Student: The target is a toxin from Pseudomonadota, possibly just one domain of it, with this sequence: MKRIRLTPRALQDLDDIADYSLVAWGERQTAQYLADFEKRFQWLAENALLGRSRDEVAPGYRSIRQGSHLIFYVTEGETVVVIGVPHMSRDIEAYFSE

The starting antibody Fv, numbered sequentially along each chain, is: VH: EVQLVESGGGLVQPGGSLRLSCAASGFTSLFYSTHWVRKAPGKGLEWVARIRSLSGSTRYADSVKGRFTISADTSKNTAYLQMNSLRAEDTAVYYCSRNNLTGGPGLDYWGQGTLVTVSS VL: DIQMTQSPSSLSASVGDRVTITCRASQDISNYLAWYQEKPGKAPKLLIYSADDLQSGVPSRFSGSRSGTDFTLTISSLQPEDFATYYCQQYKGYTWTFGQGTKVEIK

Tutor: All the structures and outcomes here are computational predictions about the interface, not measurements.

Student: The first trial is heavy Ser55Thr, in CDR-H2. The serine lies against target Gln12 and Asp15 and hydrogen-bonds to the aspartate. What does an extra methyl do?

Tutor: It underperforms in silico, so the starting sequence remains the working design. No reliable pose emerges. Possibly a branched side chain fits awkwardly against this target helix.

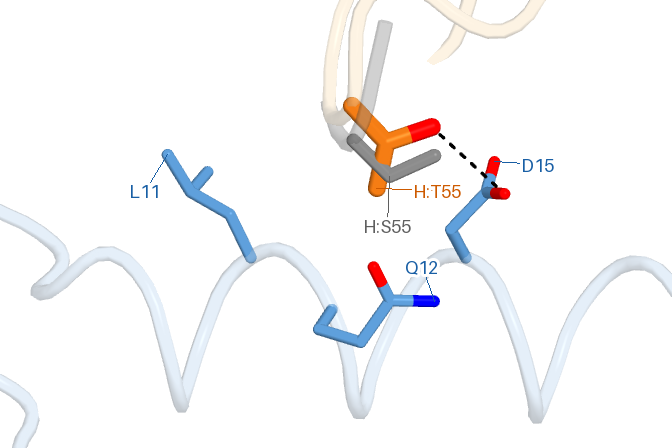
Heavy Ser55Thr near target Leu11, Gln12 and Asp15, with the old side chain gray, the new one orange and target residues blue. Throughout, dashed lines are the polar contacts of just the one model drawn; the discussion ignores those that don't recur across predictions.

Student: What about heavy Ser57Gly/Gly103Leu/Pro105Val? Ser57 grazes target Asp15, Gly103 has no lasting contact, and Pro105 rests on target Glu27.

Tutor: The calculation favors this set, and it becomes the working design. Gly57 makes no stable contact, Leu103 brushes target Ala31, and Val105 only skims Glu27. Such faint contacts don't explain the gain. CDR-H3 may settle differently, but no single mutation can be credited.

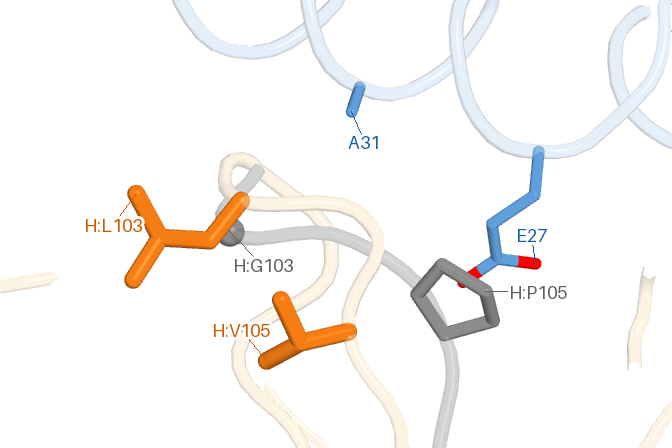
Heavy Pro105Val and Gly103Leu with target Glu27 and Ala31.

Student: Next is light Asn31Tyr/Ser50Leu/Tyr91Thr. Asn31 and Ser50 just reach target Arg28, while Tyr91 packs against target Glu27.

Tutor: That combination is disfavored and set aside. Leu50 now leans on Glu27 and Arg28, but neither Tyr31 nor Thr91 stays in touch with the target. Trading an aromatic contact for a greasy group beside charged residues may be a poor exchange.

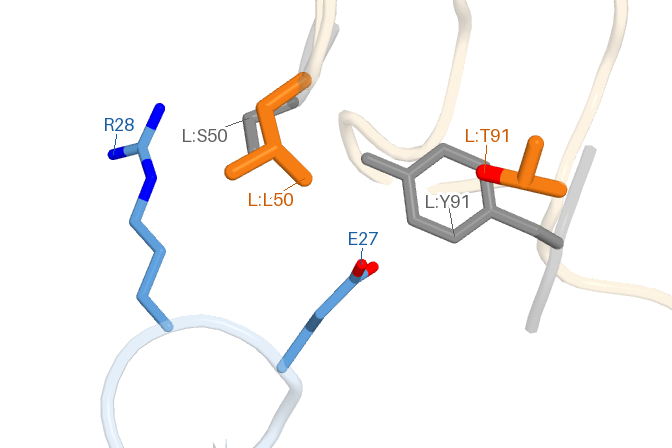
Light Ser50Leu and Tyr91Thr with target Glu27 and Arg28.

Student: Heavy Gly104 is at the edge of contact with target Glu27 and Ala31. How does Gly104Met fare?

Tutor: It underperforms, so glycine stays. Methionine packs on both residues, while light Asp52 loses its salt bridge to target Arg28. Added contact isn't automatically useful, and the loop may need glycine's small size or backbone freedom.

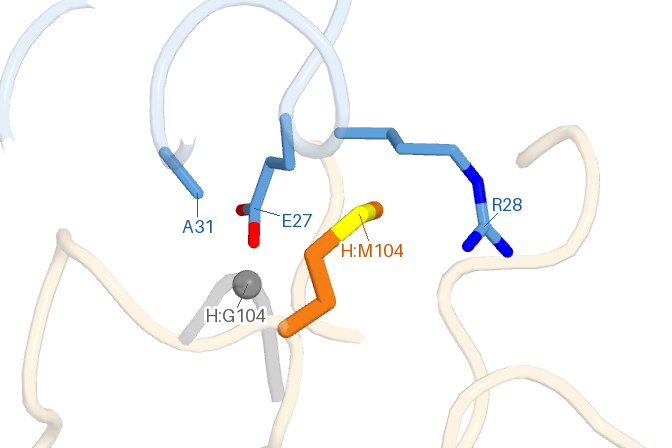
Heavy Gly104Met with target Glu27, Arg28 and Ala31.

Student: Now heavy Phe31Ile/Ser55Arg with light Ser50Leu. Phe31, in CDR-H1, sits against target Leu14, Leu34, Phe37 and Glu38. Heavy Ser55 hydrogen-bonds to target Asp15, and light Ser50 grazes target Arg28.

Tutor: This is strongly disfavored, and the working design stands. The complex can't be placed with confidence. Isoleucine may fill that largely hydrophobic patch less well than a flat ring, although either of the other mutations could be responsible.

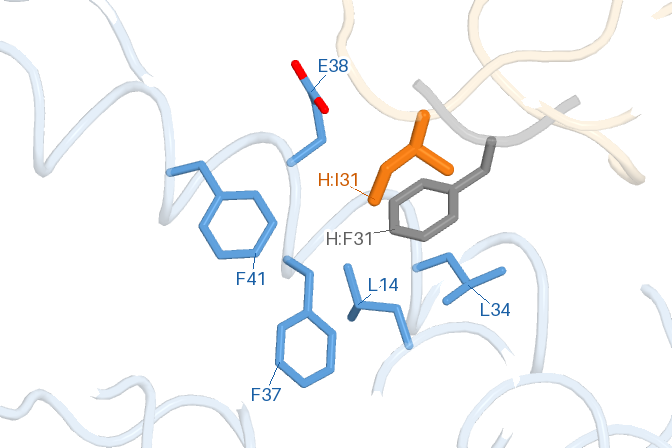
Heavy Phe31Ile with target Leu14, Leu34, Phe37, Glu38 and Phe41.

Student: Heavy Arg52 forms salt bridges with target Asp15 and Asp19. What happens with Arg52Lys?

Tutor: Lysine outperforms arginine in silico and joins the working design. It keeps the salt bridges and also packs against Asp15, so its slimmer tip may fit these acids better. Elsewhere, light Tyr32 gains a hydrogen bond to the backbone of target Leu22, and light Asp52 lets go of target Arg28. That pairing therefore seems dispensable.

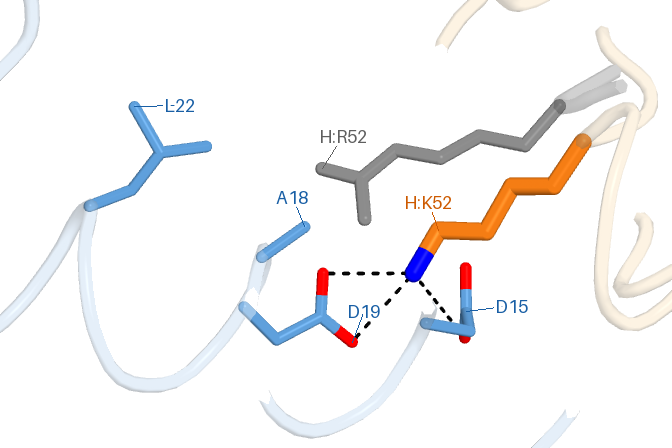
Heavy Arg52Lys with target Asp15, Ala18, Asp19 and Leu22.

Student: And heavy Leu30Ser? The leucine packs on target Leu6 and Phe41, with a backbone hydrogen bond to target Glu38.

Tutor: It underperforms by a wide margin, and we keep leucine. There is no trustworthy pose to inspect. Serine could still offer the backbone bond, so the likely loss is the nonpolar side chain covering Leu6 and Phe41.

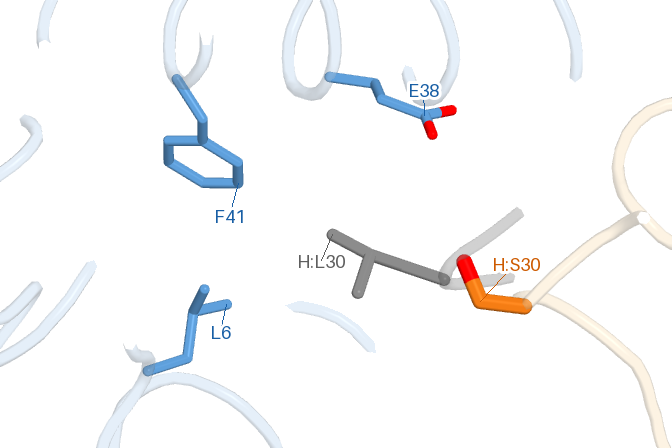
Heavy Leu30Ser with target Leu6, Glu38 and Phe41.

Student: Heavy Ser55Thr comes up again, now in the current working design. The serine still touches and hydrogen-bonds to target Asp15.

Tutor: Again the calculation disfavors it, so serine remains. This time there is a pose: threonine packs on target Gln12 and Asp15 but lacks the hydrogen bond. Its methyl may turn the hydroxyl away, which would fit the earlier result too.

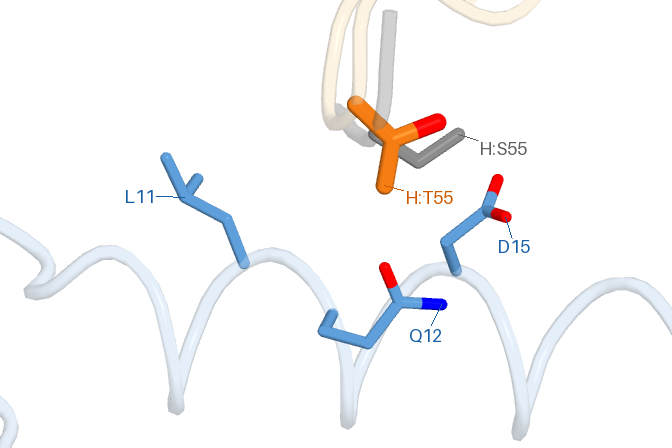
Heavy Ser55Thr with target Leu11, Gln12 and Asp15.

Student: Consider heavy Leu101Phe/Val105Tyr with light Ser50Asn. Leu101 packs on target Leu34, Val105 skims target Glu27, and light Ser50 now hydrogen-bonds to that glutamate.

Tutor: The variant falls far behind in silico and is dropped. Its binding mode is uncertain. The new rings could crowd CDR-H3, or asparagine could spoil the bond to Glu27, and this trial can't separate those explanations.

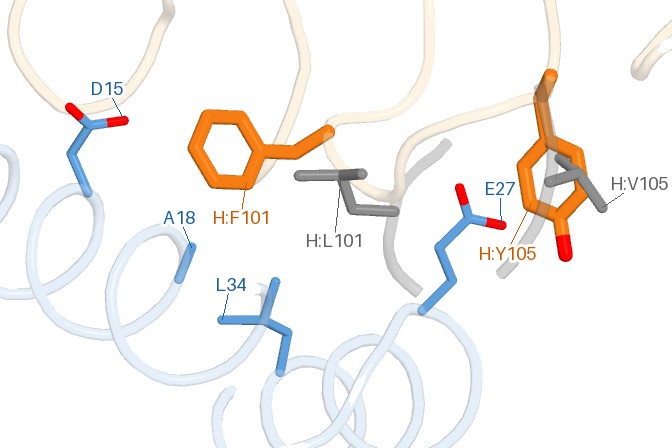
Heavy Leu101Phe and Val105Tyr with target Asp15, Ala18, Glu27 and Leu34.

Student: How about heavy Leu30Ile/Val105Leu with light Thr95Pro? Leu30 covers target Leu6 and Phe41 and bonds through its backbone to target Glu38. Val105 skims target Glu27, and light Thr95 has no regular contact.

Tutor: Together they are favored, and all are carried forward. Ile30 preserves leucine's contacts, while Leu105 packs on Glu27 and adds a backbone hydrogen bond to it. Light Pro95 stays off the target, and light Tyr32 loses its bond to target Leu22. The closer fit at heavy 105 plausibly helps, but it isn't tested alone.

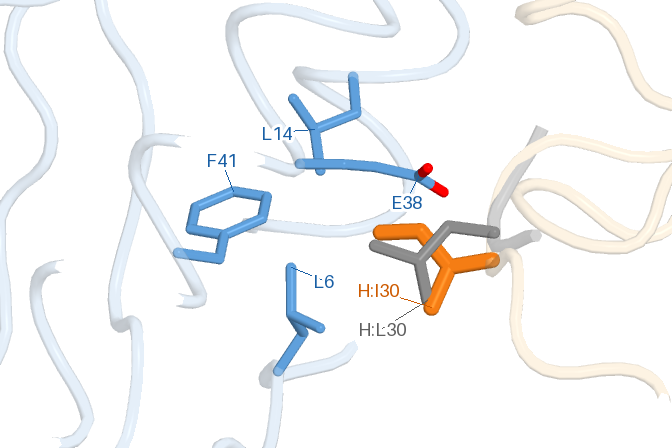
Heavy Leu30Ile with target Leu6, Leu14, Glu38 and Phe41.

Student: Heavy Thr102 nestles against target Leu34, Ala35 and Glu38. What does Thr102Arg give?

Tutor: A heavily disfavored design, so threonine is retained. No dependable pose is found. Arginine might in principle pair with Glu38, but it is probably too long and too charged for a spot against Leu34 and Ala35.

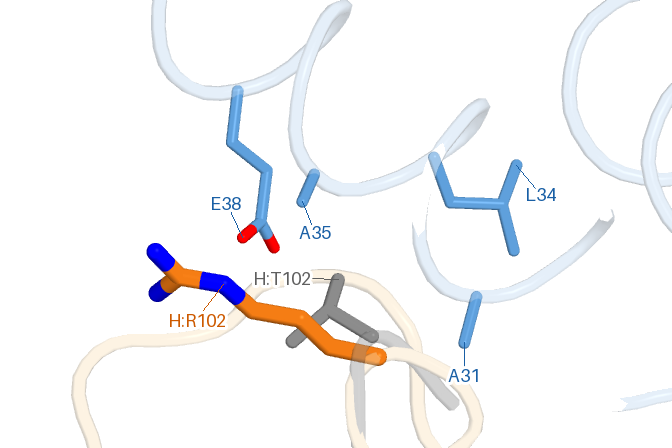
Heavy Thr102Arg with target Ala31, Leu34, Ala35 and Glu38.

Student: Then there's heavy Lys52Thr/Thr102Tyr with light Ser50Ala. Lys52 pairs with target Asp15 and Asp19, Thr102 contacts target Leu34, Ala35 and Glu38, and light Ser50 hydrogen-bonds to target Glu27.

Tutor: This underperforms badly and isn't kept. The prediction settles on no clear arrangement. The mutations remove a positive charge facing acids, add bulk against a helix and delete a bonding hydroxyl. Any of these could hurt.

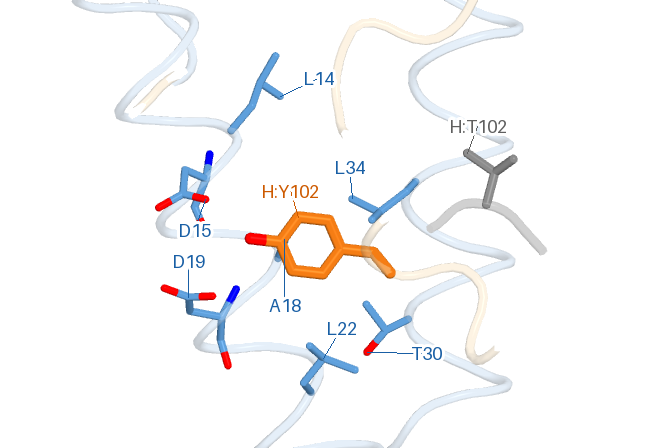
Heavy Thr102Tyr, with the variant overlaid on the working design's pose, and target residues including Leu14, Ala18, Thr30 and Leu34.

Student: What of heavy Ser29Ala/Phe31Trp/Thr102Ser? Ser29 hydrogen-bonds to target Glu38, Phe31 lies on target Leu14, Leu34, Phe37 and Glu38, and Thr102 on Leu34, Ala35 and Glu38.

Tutor: The calculation strongly disfavors it, leaving the working design unchanged. Ala29 only brushes Glu38. Trp31 keeps the ring contacts and hydrogen-bonds to Leu14's backbone, while Ser102 packs on Leu34 and Ala35 and hydrogen-bonds to Glu38. Heavy Ile30 swaps its contact with target Leu6 for packing on Glu38. The larger ring may displace CDR-H1, but these contacts don't clearly explain so large a drop.

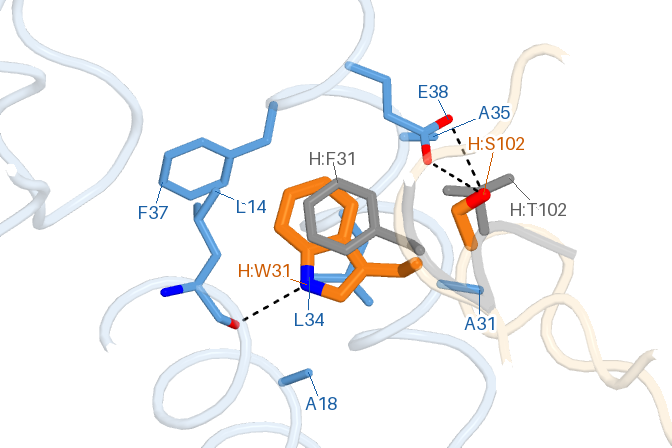
Heavy Phe31Trp and Thr102Ser with target Leu14, Leu34, Ala35, Phe37 and Glu38.

Student: Next come heavy Ile30Thr/Phe31Tyr and light Asp53Leu. Ile30 packs on target Leu6 and Phe41, Phe31 occupies the patch around target Leu14 and Phe37, and light Asp53 forms a salt bridge with target Arg28.

Tutor: They are disfavored by a large margin and discarded. No convincing complex results. Putting hydroxyls into a nonpolar patch may be costly, consistent with heavy Leu30Ser, and leucine can't pair with Arg28. Their separate shares are unknown.

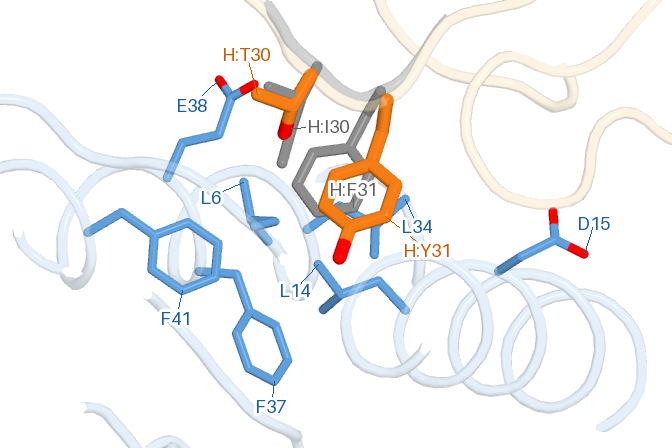
Heavy Phe31Tyr and Ile30Thr, with the variant overlaid on the working design's pose, near target Leu6, Leu14, Phe37 and Phe41.

Student: Heavy Leu101 packs against target Leu34. How does Leu101Ser compare?

Tutor: It underperforms sharply, so leucine stays. With the pose unresolved, I can only infer that serine is too small and polar to cover Leu34, or to support the loop as leucine does.

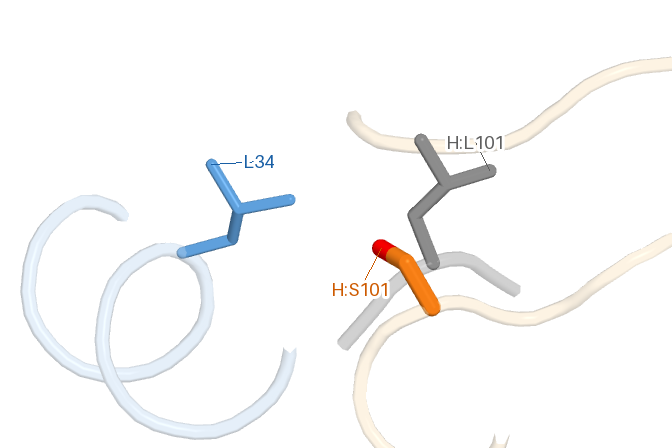
Heavy Leu101Ser with target Leu34.

Student: And heavy Leu103Trp with light Asp52Glu/Tyr91His? Leu103 brushes target Ala31. In the present model, light Asp52 again pairs with target Arg28, and light Tyr91 packs on and hydrogen-bonds to target Glu27.

Tutor: This set is markedly disfavored and goes no further. Trp103 still only brushes Ala31, His91 retains tyrosine's interactions, and Glu52 loses contact with the target. That salt bridge has vanished before in a favored design, so the contacts leave this drop largely unexplained.

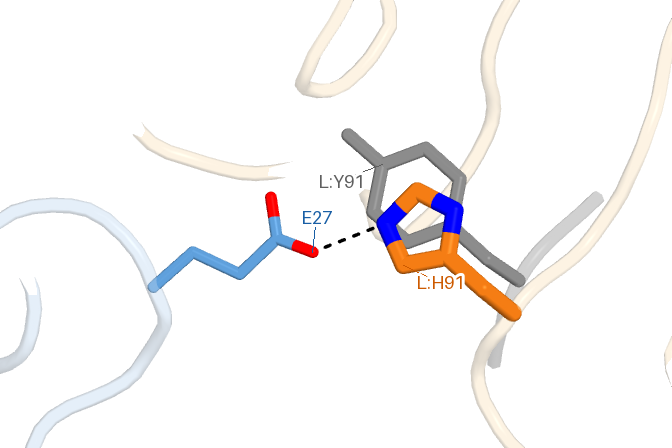
Light Tyr91His with target Glu27.

Student: What about heavy Leu101Tyr, replacing that leucine on target Leu34 with an aromatic?

Tutor: In silico it does far worse, and leucine is kept. No pose is credible. Since serine also fares poorly, as does the set containing phenylalanine, the site seems to prefer a medium-sized aliphatic side chain.

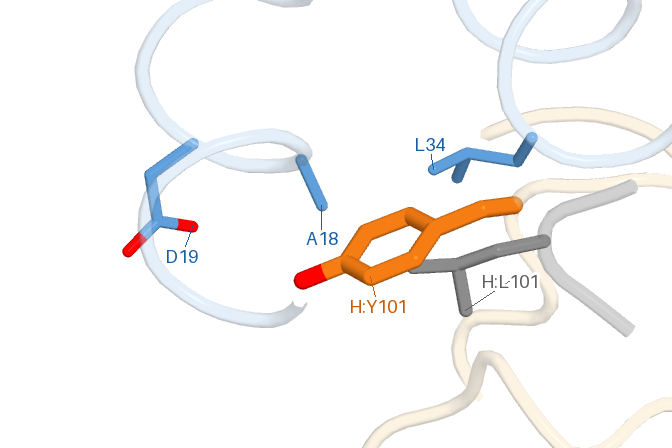
Heavy Leu101Tyr with target Ala18, Asp19 and Leu34.

Student: Heavy Asp108, near the base of CDR-H3, has no persistent target contact. What does Asp108His do?

Tutor: It is favored by the calculation and enters the working design. Histidine doesn't engage the target either, so direct contacts offer no explanation. It might adjust the loop's shape, or remove a negative charge from a binder facing an acidic surface.

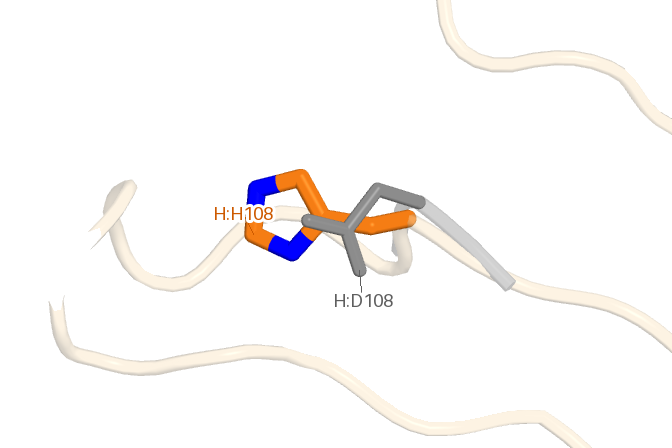
Heavy Asp108His, with no target residue near enough to show.

Student: Which design comes out best overall?

Tutor: That last one, which far outperforms the start in silico and has a confidently predicted interface. It carries heavy Leu30Ile/Arg52Lys/Ser57Gly/Gly103Leu/Pro105Leu/Asp108His and light Thr95Pro.

Its sequence is: VH: EVQLVESGGGLVQPGGSLRLSCAASGFTSIFYSTHWVRKAPGKGLEWVARIKSLSGGTRYADSVKGRFTISADTSKNTAYLQMNSLRAEDTAVYYCSRNNLTLGLGLHYWGQGTLVTVSS VL: DIQMTQSPSSLSASVGDRVTITCRASQDISNYLAWYQEKPGKAPKLLIYSADDLQSGVPSRFSGSRSGTDFTLTISSLQPEDFATYYCQQYKGYPWTFGQGTKVEIK

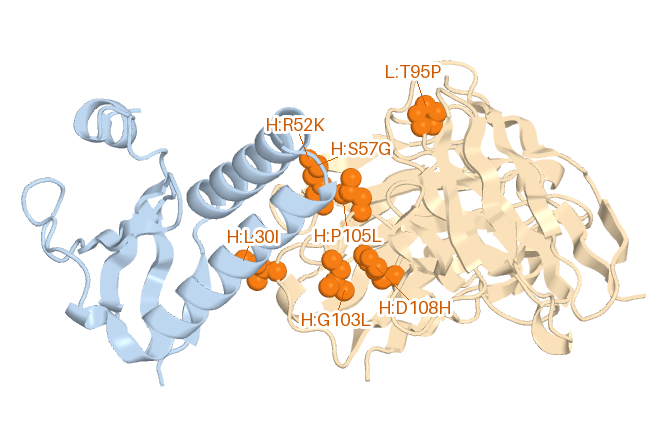
The whole final complex, with the target pale blue, the binder pale orange and side chains that differ from the start as orange spheres.

Student: So what does this target want from a binder?

Tutor: The predictions favor closely sized nonpolar side chains on its hydrophobic face. Heavy 30 suits isoleucine or leucine against target Leu6 and Phe41, heavy 101 suits leucine against Leu34, and heavy 102 a compact threonine by Leu34 and Ala35. Heavy Phe31 spans target Leu14, Leu34, Phe37 and Glu38, although its replacements only appear in combinations. Heavy Leu54, never varied, lies on target Leu11, Leu14 and Asp15.

Around that core, they favor complementary polar groups. Lysine at heavy 52 meets target Asp15 and Asp19, with a small serine at heavy 55 alongside, and heavy Ser29 bonds to target Glu38. Target Glu27 takes hydrogen bonds from light Ser50, light Tyr91 and the backbone of heavy Leu105, whose side chain also reaches target Leu22. Light Tyr32 bonds to Leu22's backbone again in the final model, and light Asp53 pairs with target Arg28. Histidine is preferred to aspartate at heavy 108, despite making no contact.

On the heavy chain, the clearest things to avoid are serine at 30 or 101, tyrosine at 101, arginine at 102, methionine at 104 and threonine at 55. Throughout, the predictions favor side chains matched in size and polarity to their site over ones that merely add contact.